Editing a minibinder against a KEOPS Pcc1-like subunit

The starting design was a 77-residue minibinder that laid one helix and one strand against its target, the Pcc1-like subunit of the KEOPS complex from Euryarchaeota. Nothing was measured in a lab: all structures and outcomes were computed.

Target: MIYGEFEIELGEHADIVYNSLLPELRNTPSQRSDISLALEGGTIKLKVEADDIVSLRAALNTWLRLVKIAYDMVVIK

Starting design: DIEEALEMIEKIVEIFIDIVEIFGEGEPEEVVEEAKEKVREIGEEAKKEVKKNGKLPKSIPGNPVLNGRPIYFRIRN

Folding the sequences together gives this model.
Amino acid sequence: MIYGEFEIELGEHADIVYNSLLPELRNTPSQRSDISLALEGGTIKLKVEADDIVSLRAALNTWLRLVKIAYDMVVIK
Amino acid sequence: DIEEALEMIEKIVEIFIDIVEIFGEGEPEEVVEEAKEKVREIGEEAKKEVKKNGKLPKSIPGNPVLNGRPIYFRIRN
């Protein structure tokens, strides 16, 4: 198993971004990786557990692009 | 195997570059390039540790500043 962790502090925008991503976790099945998203204090934390480095790269690219899109919609008008 | 560990570090650096590119969208090119260079430096330091210790580090972190915010990422086995 290989693990990827990503954190970004969003302050007052964190709960809006976090809540926009939650439905994606329920609707996006993963066969080669396990995804968790957490909100702690104003920091969004993404954790990925994958079978190998190739699967980790694919999952991180997918989920971090979703985070960036949500971030841009909320933080950058 | 040292060579396998060095190759894994290169793949980890590629993932960190992906993250910088994702969250660097919208930033001046010079900011993105500076963050990529810092990621490459992290990779070179990890390779020095592999050559010294004969094994891959347990964890490789990165902490660039993009969009005026510190971003934290880590890959571990």
């Amino acid at each position: 198993m290989i693990y990827g962790e990503f954190e970004i502090e969003l302050g007052e925008h964190a709960d809006i971004v976090y809540n926009s991503l939650l439905p994606e976790l329920r609707n996006t099945p993963s066969q080669r990786s396990d995804i968790s998203l957490a909100l702690e204090g104003g920091t969004i934390k993404l954790k990925v557990e994958a079978d190998d480095i190739v699967s980790l790269r694919a999952a991180l690219n997918t989920w971090l692009r979703l985070v960036k899109i949500a971030y841009d919609m909320v933080v950058i008008k | 195997d040292i060579e396998e560990a060095l190759e894994m570090i290169e793949k980890i650096v590629e993932i960190f570059i992906d993250i910088v590119e994702i969250f660097g969208e919208g930033e001046p090119e010079e900011v993105v390039e500076e963050a990529k260079e810092k990621v490459r430096e992290i990779g070179e330091e990890a390779k020095k540790e592999v050559k010294k210790n004969g094994k891959l580090p347990k964890s490789i972190p990165g902490n660039p500043v993009l969009n005026g915010r510190p971003i934290y990422f880590r890959i571990r086995n």

The binder's second strand paired with a target strand, with backbone hydrogen bonds from Y72, R74 and R76 to target E7, E5 and Y3. Its first helix set I15, I19, I22 and F23 against a largely hydrophobic surface, while E14 and D18 formed salt bridges with target R57. Each candidate was made from, and compared with, the best design so far, called the template. All edits were to the binder.

F23->D + I75->H sent predicted binding sharply downward. F23 had nestled among target F6, I8, L64, V67 and K68, whereas the aspartate only grazed K68. I75 had rested on target I2 and L56, and the histidine left both. Each edit put a polar group where nonpolar packing had been, so either could have been costly.

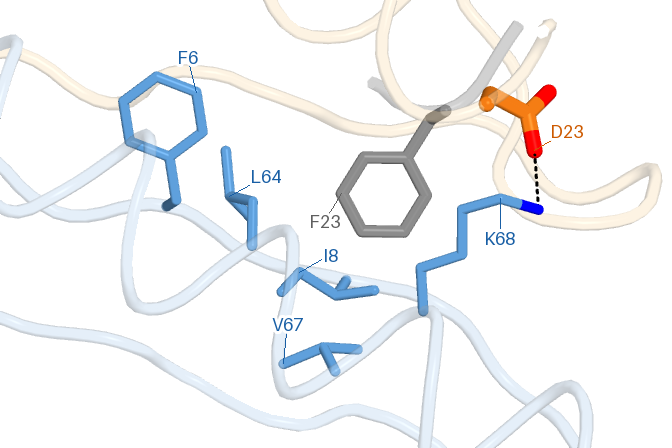
F23->D beside target F6, I8, L64, V67 and K68, with the old side chain gray, the new one orange and target residues blue. Dashes in these pictures mark polar contacts in a single prediction; the text follows the consensus of the predictions, so the two can differ.

Once I19->T + R69->L was in the sequence, predicted affinity was much lower. The threonine still met target F6 and L64. The leucine kept the packing against target L10 and Y71 but could not make arginine's hydrogen bonds to Y71 and the E9 backbone. Binder P70 picked up a backbone bond to E9, while binder F23 and I71 lost touch with target F6. The contacts did not single out a cause.

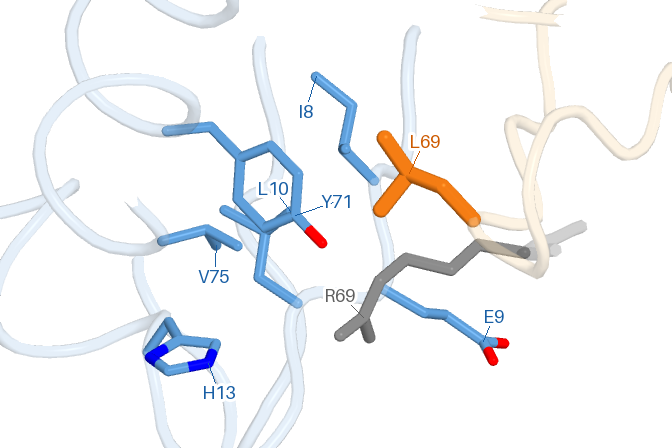
R69->L near target I8, E9, L10 and Y71.

With E14->W + F73->K, modelled binding came out far weaker than for the template. The tryptophan gave up the salt bridge to target R57. The lysine traded packing on target F6 for a salt bridge with target E7, and binder Y72 lost its backbone bond to that glutamate. The new charge pair apparently could not make up for those losses.

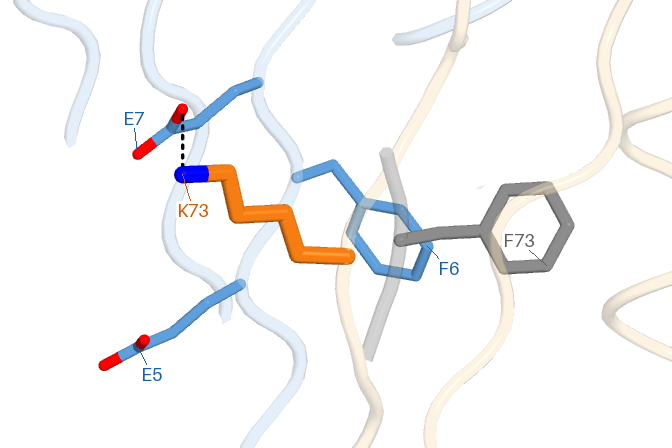
F73->K alongside target E5, F6 and E7.

According to the model, D18->A + I19->M decreased binding. D18 had made both a salt bridge to target R57 and a hydrogen bond to target N61, and alanine could offer neither. The methionine kept isoleucine's partners, target F6 and L64. The lost polar contacts seemed the likelier cause, though the edits were not tested apart.

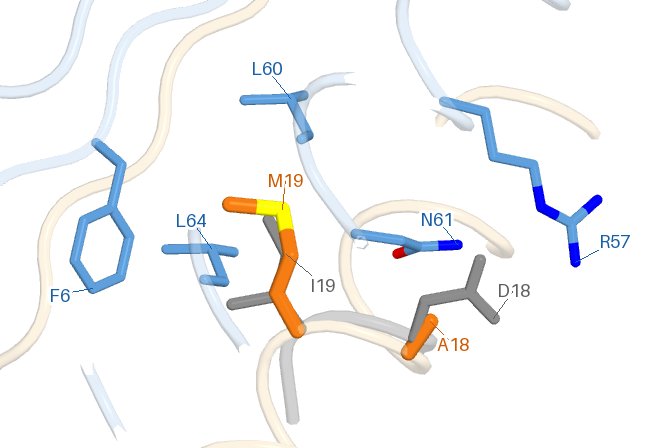
D18->A + I19->M among target F6, R57, L60, N61 and L64.

Relative to the template, I22->M + I71->T weakened the predicted association. The methionine stayed against target L64, R65 and K68 but left N61. The threonine still reached target F6 and I8, bringing a hydroxyl to a nonpolar spot. Poorer packing at either site was a plausible reason.

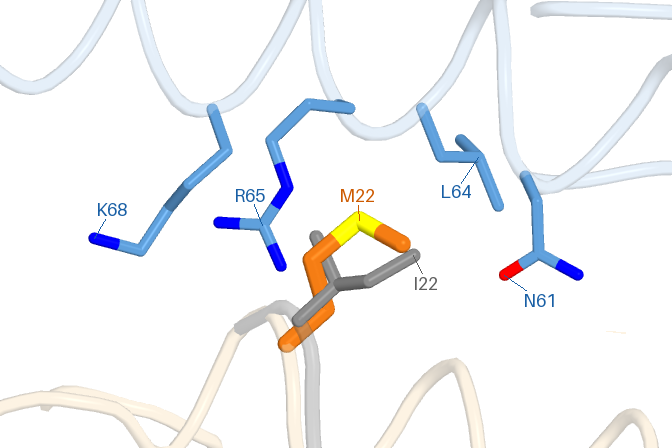
I22->M next to target N61, L64, R65 and K68.

For R74->E + R76->S, the direction of predicted binding was upward. Both positions kept their backbone bonds to the target strand. Yet both salt bridges to target E5 vanished, as did the packing on target Y3, and E74 put a negative charge near E5. The contacts did not explain the gain, but they suggested those salt bridges were dispensable. This candidate became the template.

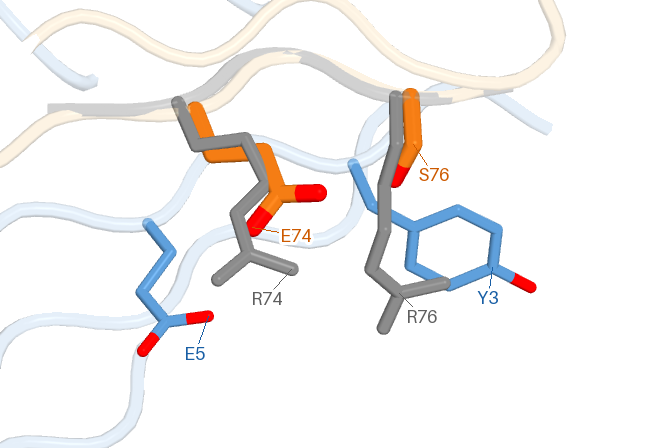
R74->E + R76->S opposite target Y3 and E5.

With F73->Y + I75->Q in place, expected affinity was far lower. The glutamine left target I2 and L56 and merely brushed M1, while the tyrosine made only glancing contact with target I2 and Y3. The whole binder shifted, and R69 lost its bond to target E9. A polar residue at 75 had again accompanied a large loss, suggesting that isoleucine helped seat the strand.

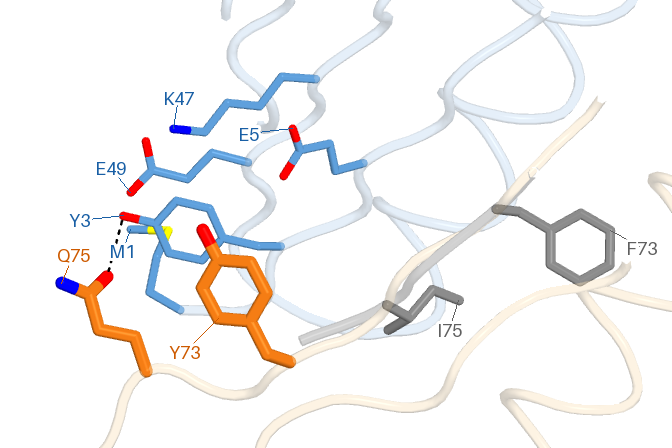
F73->Y + I75->Q near target M1, Y3, E5, K47 and E49, with the old binder laid onto the new pose.

Binding with I19->N + N77->Q was predicted to be about equal to the template's, and neither edit was kept. The asparagine still lay against target F6 and L64, and the terminal glutamine gained contact with target I2. Either position 19 tolerated a polar residue or the two effects cancelled.

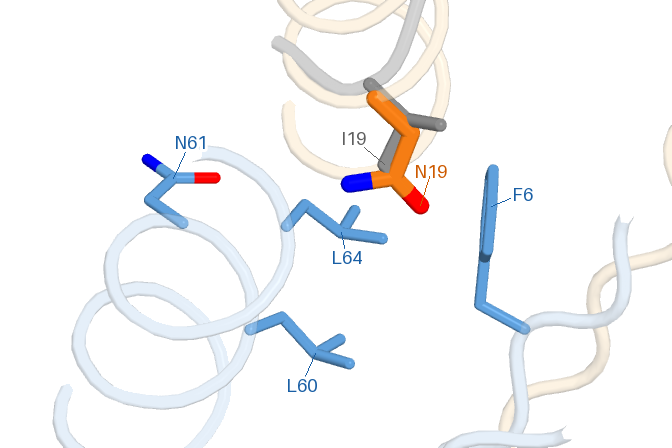
I19->N facing target F6, L60, N61 and L64.

In the model, F23->L + R69->A greatly decreased binding. Leucine retained target F6 but no longer reached I8, L64, V67 or K68, so hydrophobicity without the ring's size seemed insufficient. The alanine also gave up arginine's packing on target I8 and its hydrogen bonds to E9 and Y71, which may have added to the loss.

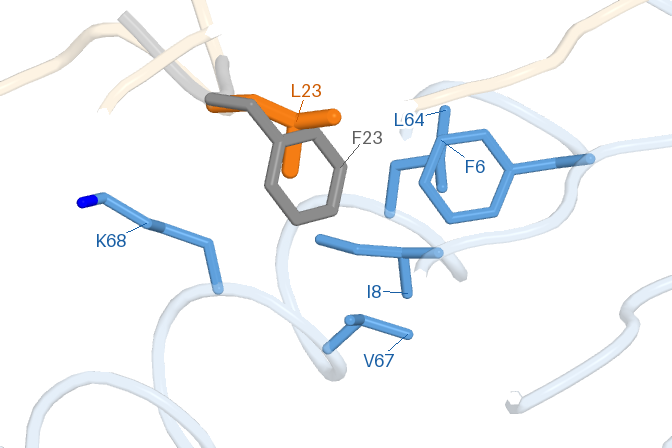
F23->L amid target F6, I8, L64, V67 and K68.

Compared with the template, M8->Y + E74->Y weakened the computed association considerably. Y8 kept target I53 and added I2, while binder I75 lost I2, perhaps crowded out by the ring. Y74 preserved the backbone bond to target E5 and removed the like-charge pairing, but any relief from that did not rescue the candidate.

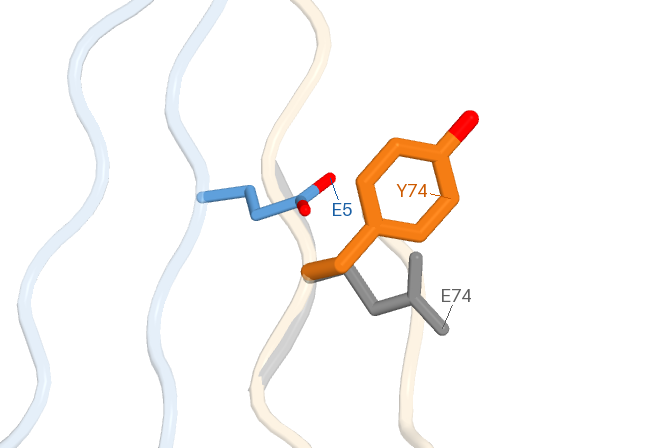
E74->Y across from target E5.

I12->E + E74->R moved predicted binding steeply downward. I12 had only skimmed target I53, and the glutamate made no lasting target contact. A charge there may have disturbed the binder's own packing, as nearby M8 also came off target I53. The restored arginine kept the backbone bond to target E5 without regaining its salt bridge.

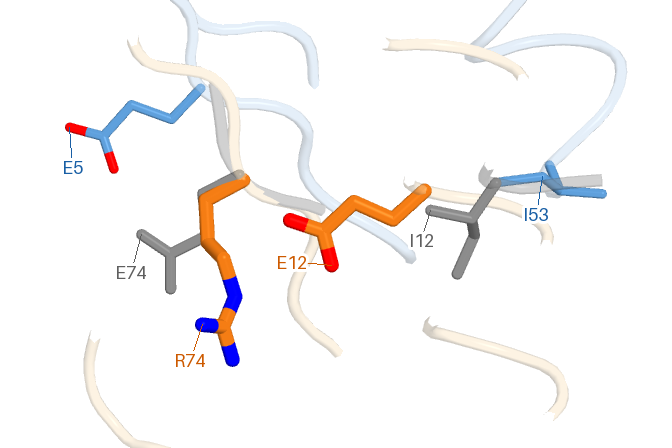
I12->E + E74->R with target I53 and E5.

Once R69->K + S76->Y went in, computed affinity was lower. The lysine held on to target I8 and Y71 but, lacking arginine's branched hydrogen-bonding head, missed the E9 backbone. The tyrosine kept the strand pairing and added packing on target Y3 and E5, so extra contact there was no guarantee of improvement.

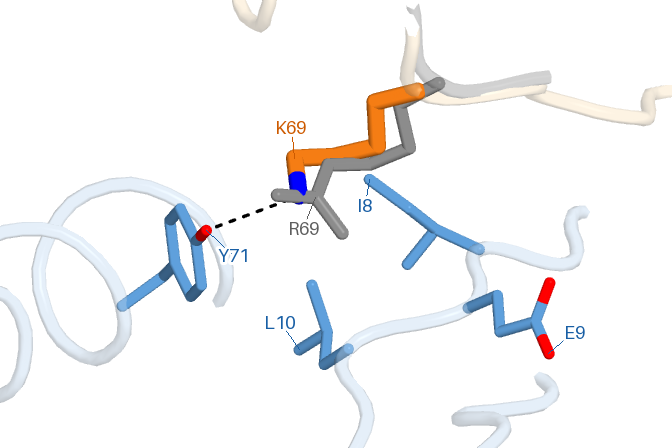
R69->K beside target I8, E9, L10 and Y71.

With R69->I + F73->M, predicted binding came out stronger than for the template. The isoleucine exchanged arginine's hydrogen bonds for packing on target L10 and Y71, and binder P70 gained a backbone bond to target E9, extending the strand pairing. The flexible methionine settled on target F6, which F73 had only grazed in the template, although binder F23 lost that contact. Leucine at 69 had made similar contacts in a much poorer candidate, so the gain could not be assigned simply to a hydrophobic residue there. Both edits were carried forward into the template.

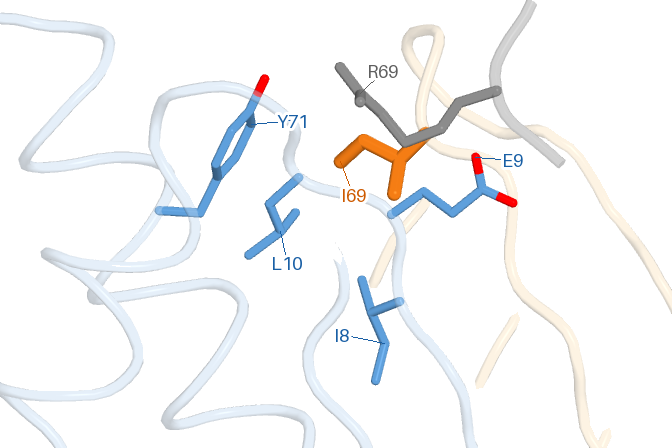
R69->I beside target I8, E9, L10 and Y71.

According to the model, S76->R + N77->Q left binding essentially unaffected. The arginine kept the backbone bond to target Y3 and leaned on that residue again, while the glutamine only brushed target M1 and Y3. This hinted that serine was not essential at 76. The template stayed as it was.

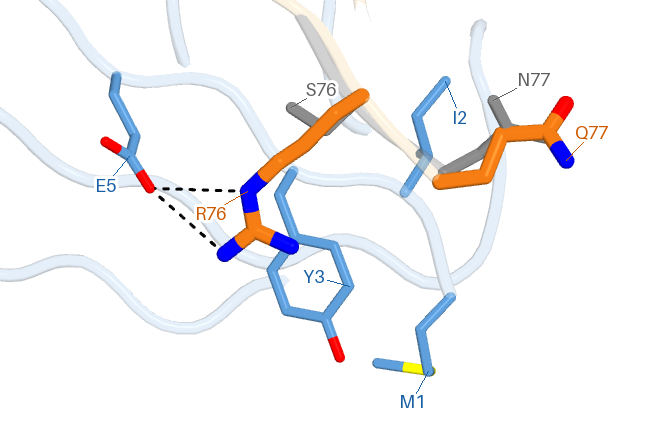
S76->R + N77->Q near target M1, I2, Y3 and E5.

Relative to the template, P70->E + I75->T greatly weakened the predicted association. E70 kept the backbone bond to target E9 but brought two negative charges together. The smaller, more polar threonine lost target I2 and scarcely reached L56. Repulsion may have contributed, and the result also fit the earlier losses when I75 was replaced.

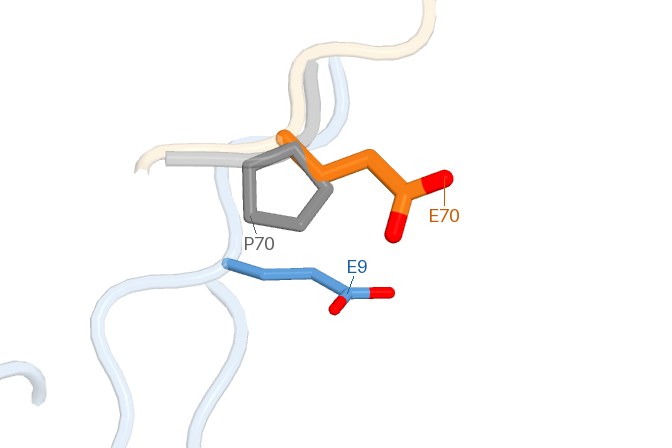
P70->E opposite target E9.

For N67->Y + P70->Y, predicted binding went sharply downward. Y67 made only faint contact with target E9 and Y71. Meanwhile the strand slipped register: Y70 paired with target E7 instead of E9, and binder Y72 with E5 instead of E7. Binder I69 came away from target L10 and Y71. Since glutamate at 70 had kept the register, the slip probably reflected more than the removal of proline.

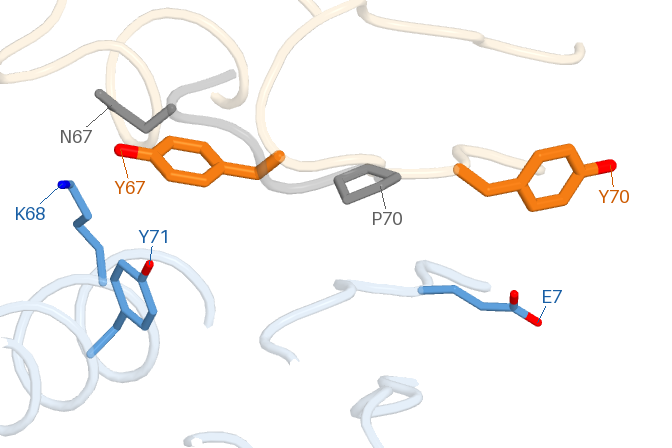
N67->Y + P70->Y near target E7, K68 and Y71, with the old binder laid onto the new pose.

With E14->D + S76->H in the sequence, expected affinity was lower. Aspartate kept the charge but, one methylene shorter, lost the salt bridge to target R57. The histidine kept the backbone bond and added packing on target Y3 and E5, as tyrosine had in another losing candidate. Either the shorter reach or a ring at 76 could have been responsible.

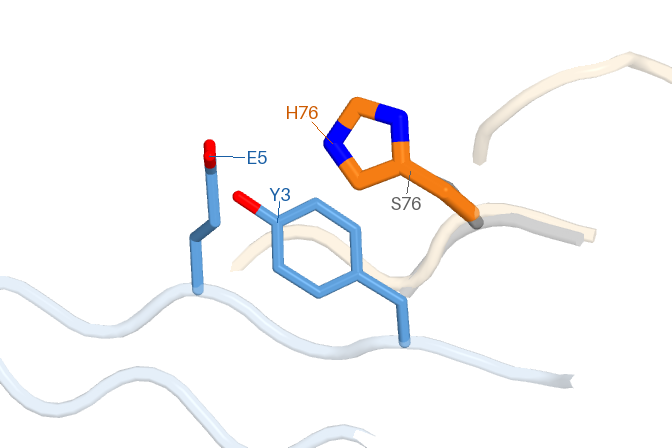
S76->H alongside target Y3 and E5.

The best design overall carried R69->I + F73->M + R74->E + R76->S. It was predicted to bind better than the starting design, and its interface was modelled with confidence.

Final design: DIEEALEMIEKIVEIFIDIVEIFGEGEPEEVVEEAKEKVREIGEEAKKEVKKNGKLPKSIPGNPVLNGIPIYMEISN

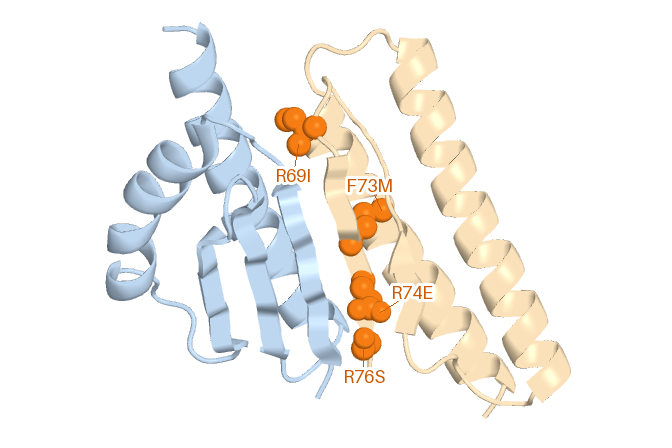
The whole final complex, with the target pale blue, the binder pale orange and the side chains that differ from the start as orange spheres.

Because edits came in pairs, preferences at single positions remained inferences. The predictions favored a binder strand held in register, with positions 70, 72, 74 and 76 bonded through the backbone to target E9, E7, E5 and Y3. Around it they favored nonpolar side chains that fit: phenylalanine at 23 for target I8, L64 and V67, isoleucine at 75 for target I2 and L56, isoleucines at 22 and 71, and I69 together with M73 for target L10, Y71 and F6. On the binder helix, they favored acids that reached target R57, glutamate at 14 and aspartate at 18.

Salt bridges to target E5 appeared unnecessary, and the best designs had glutamate at 74 with serine or arginine at 76. The predictions went against candidates with a smaller residue at 23, a polar one at 75, a charge at 12, a ring at 76, or edits that shifted the strand along its partner.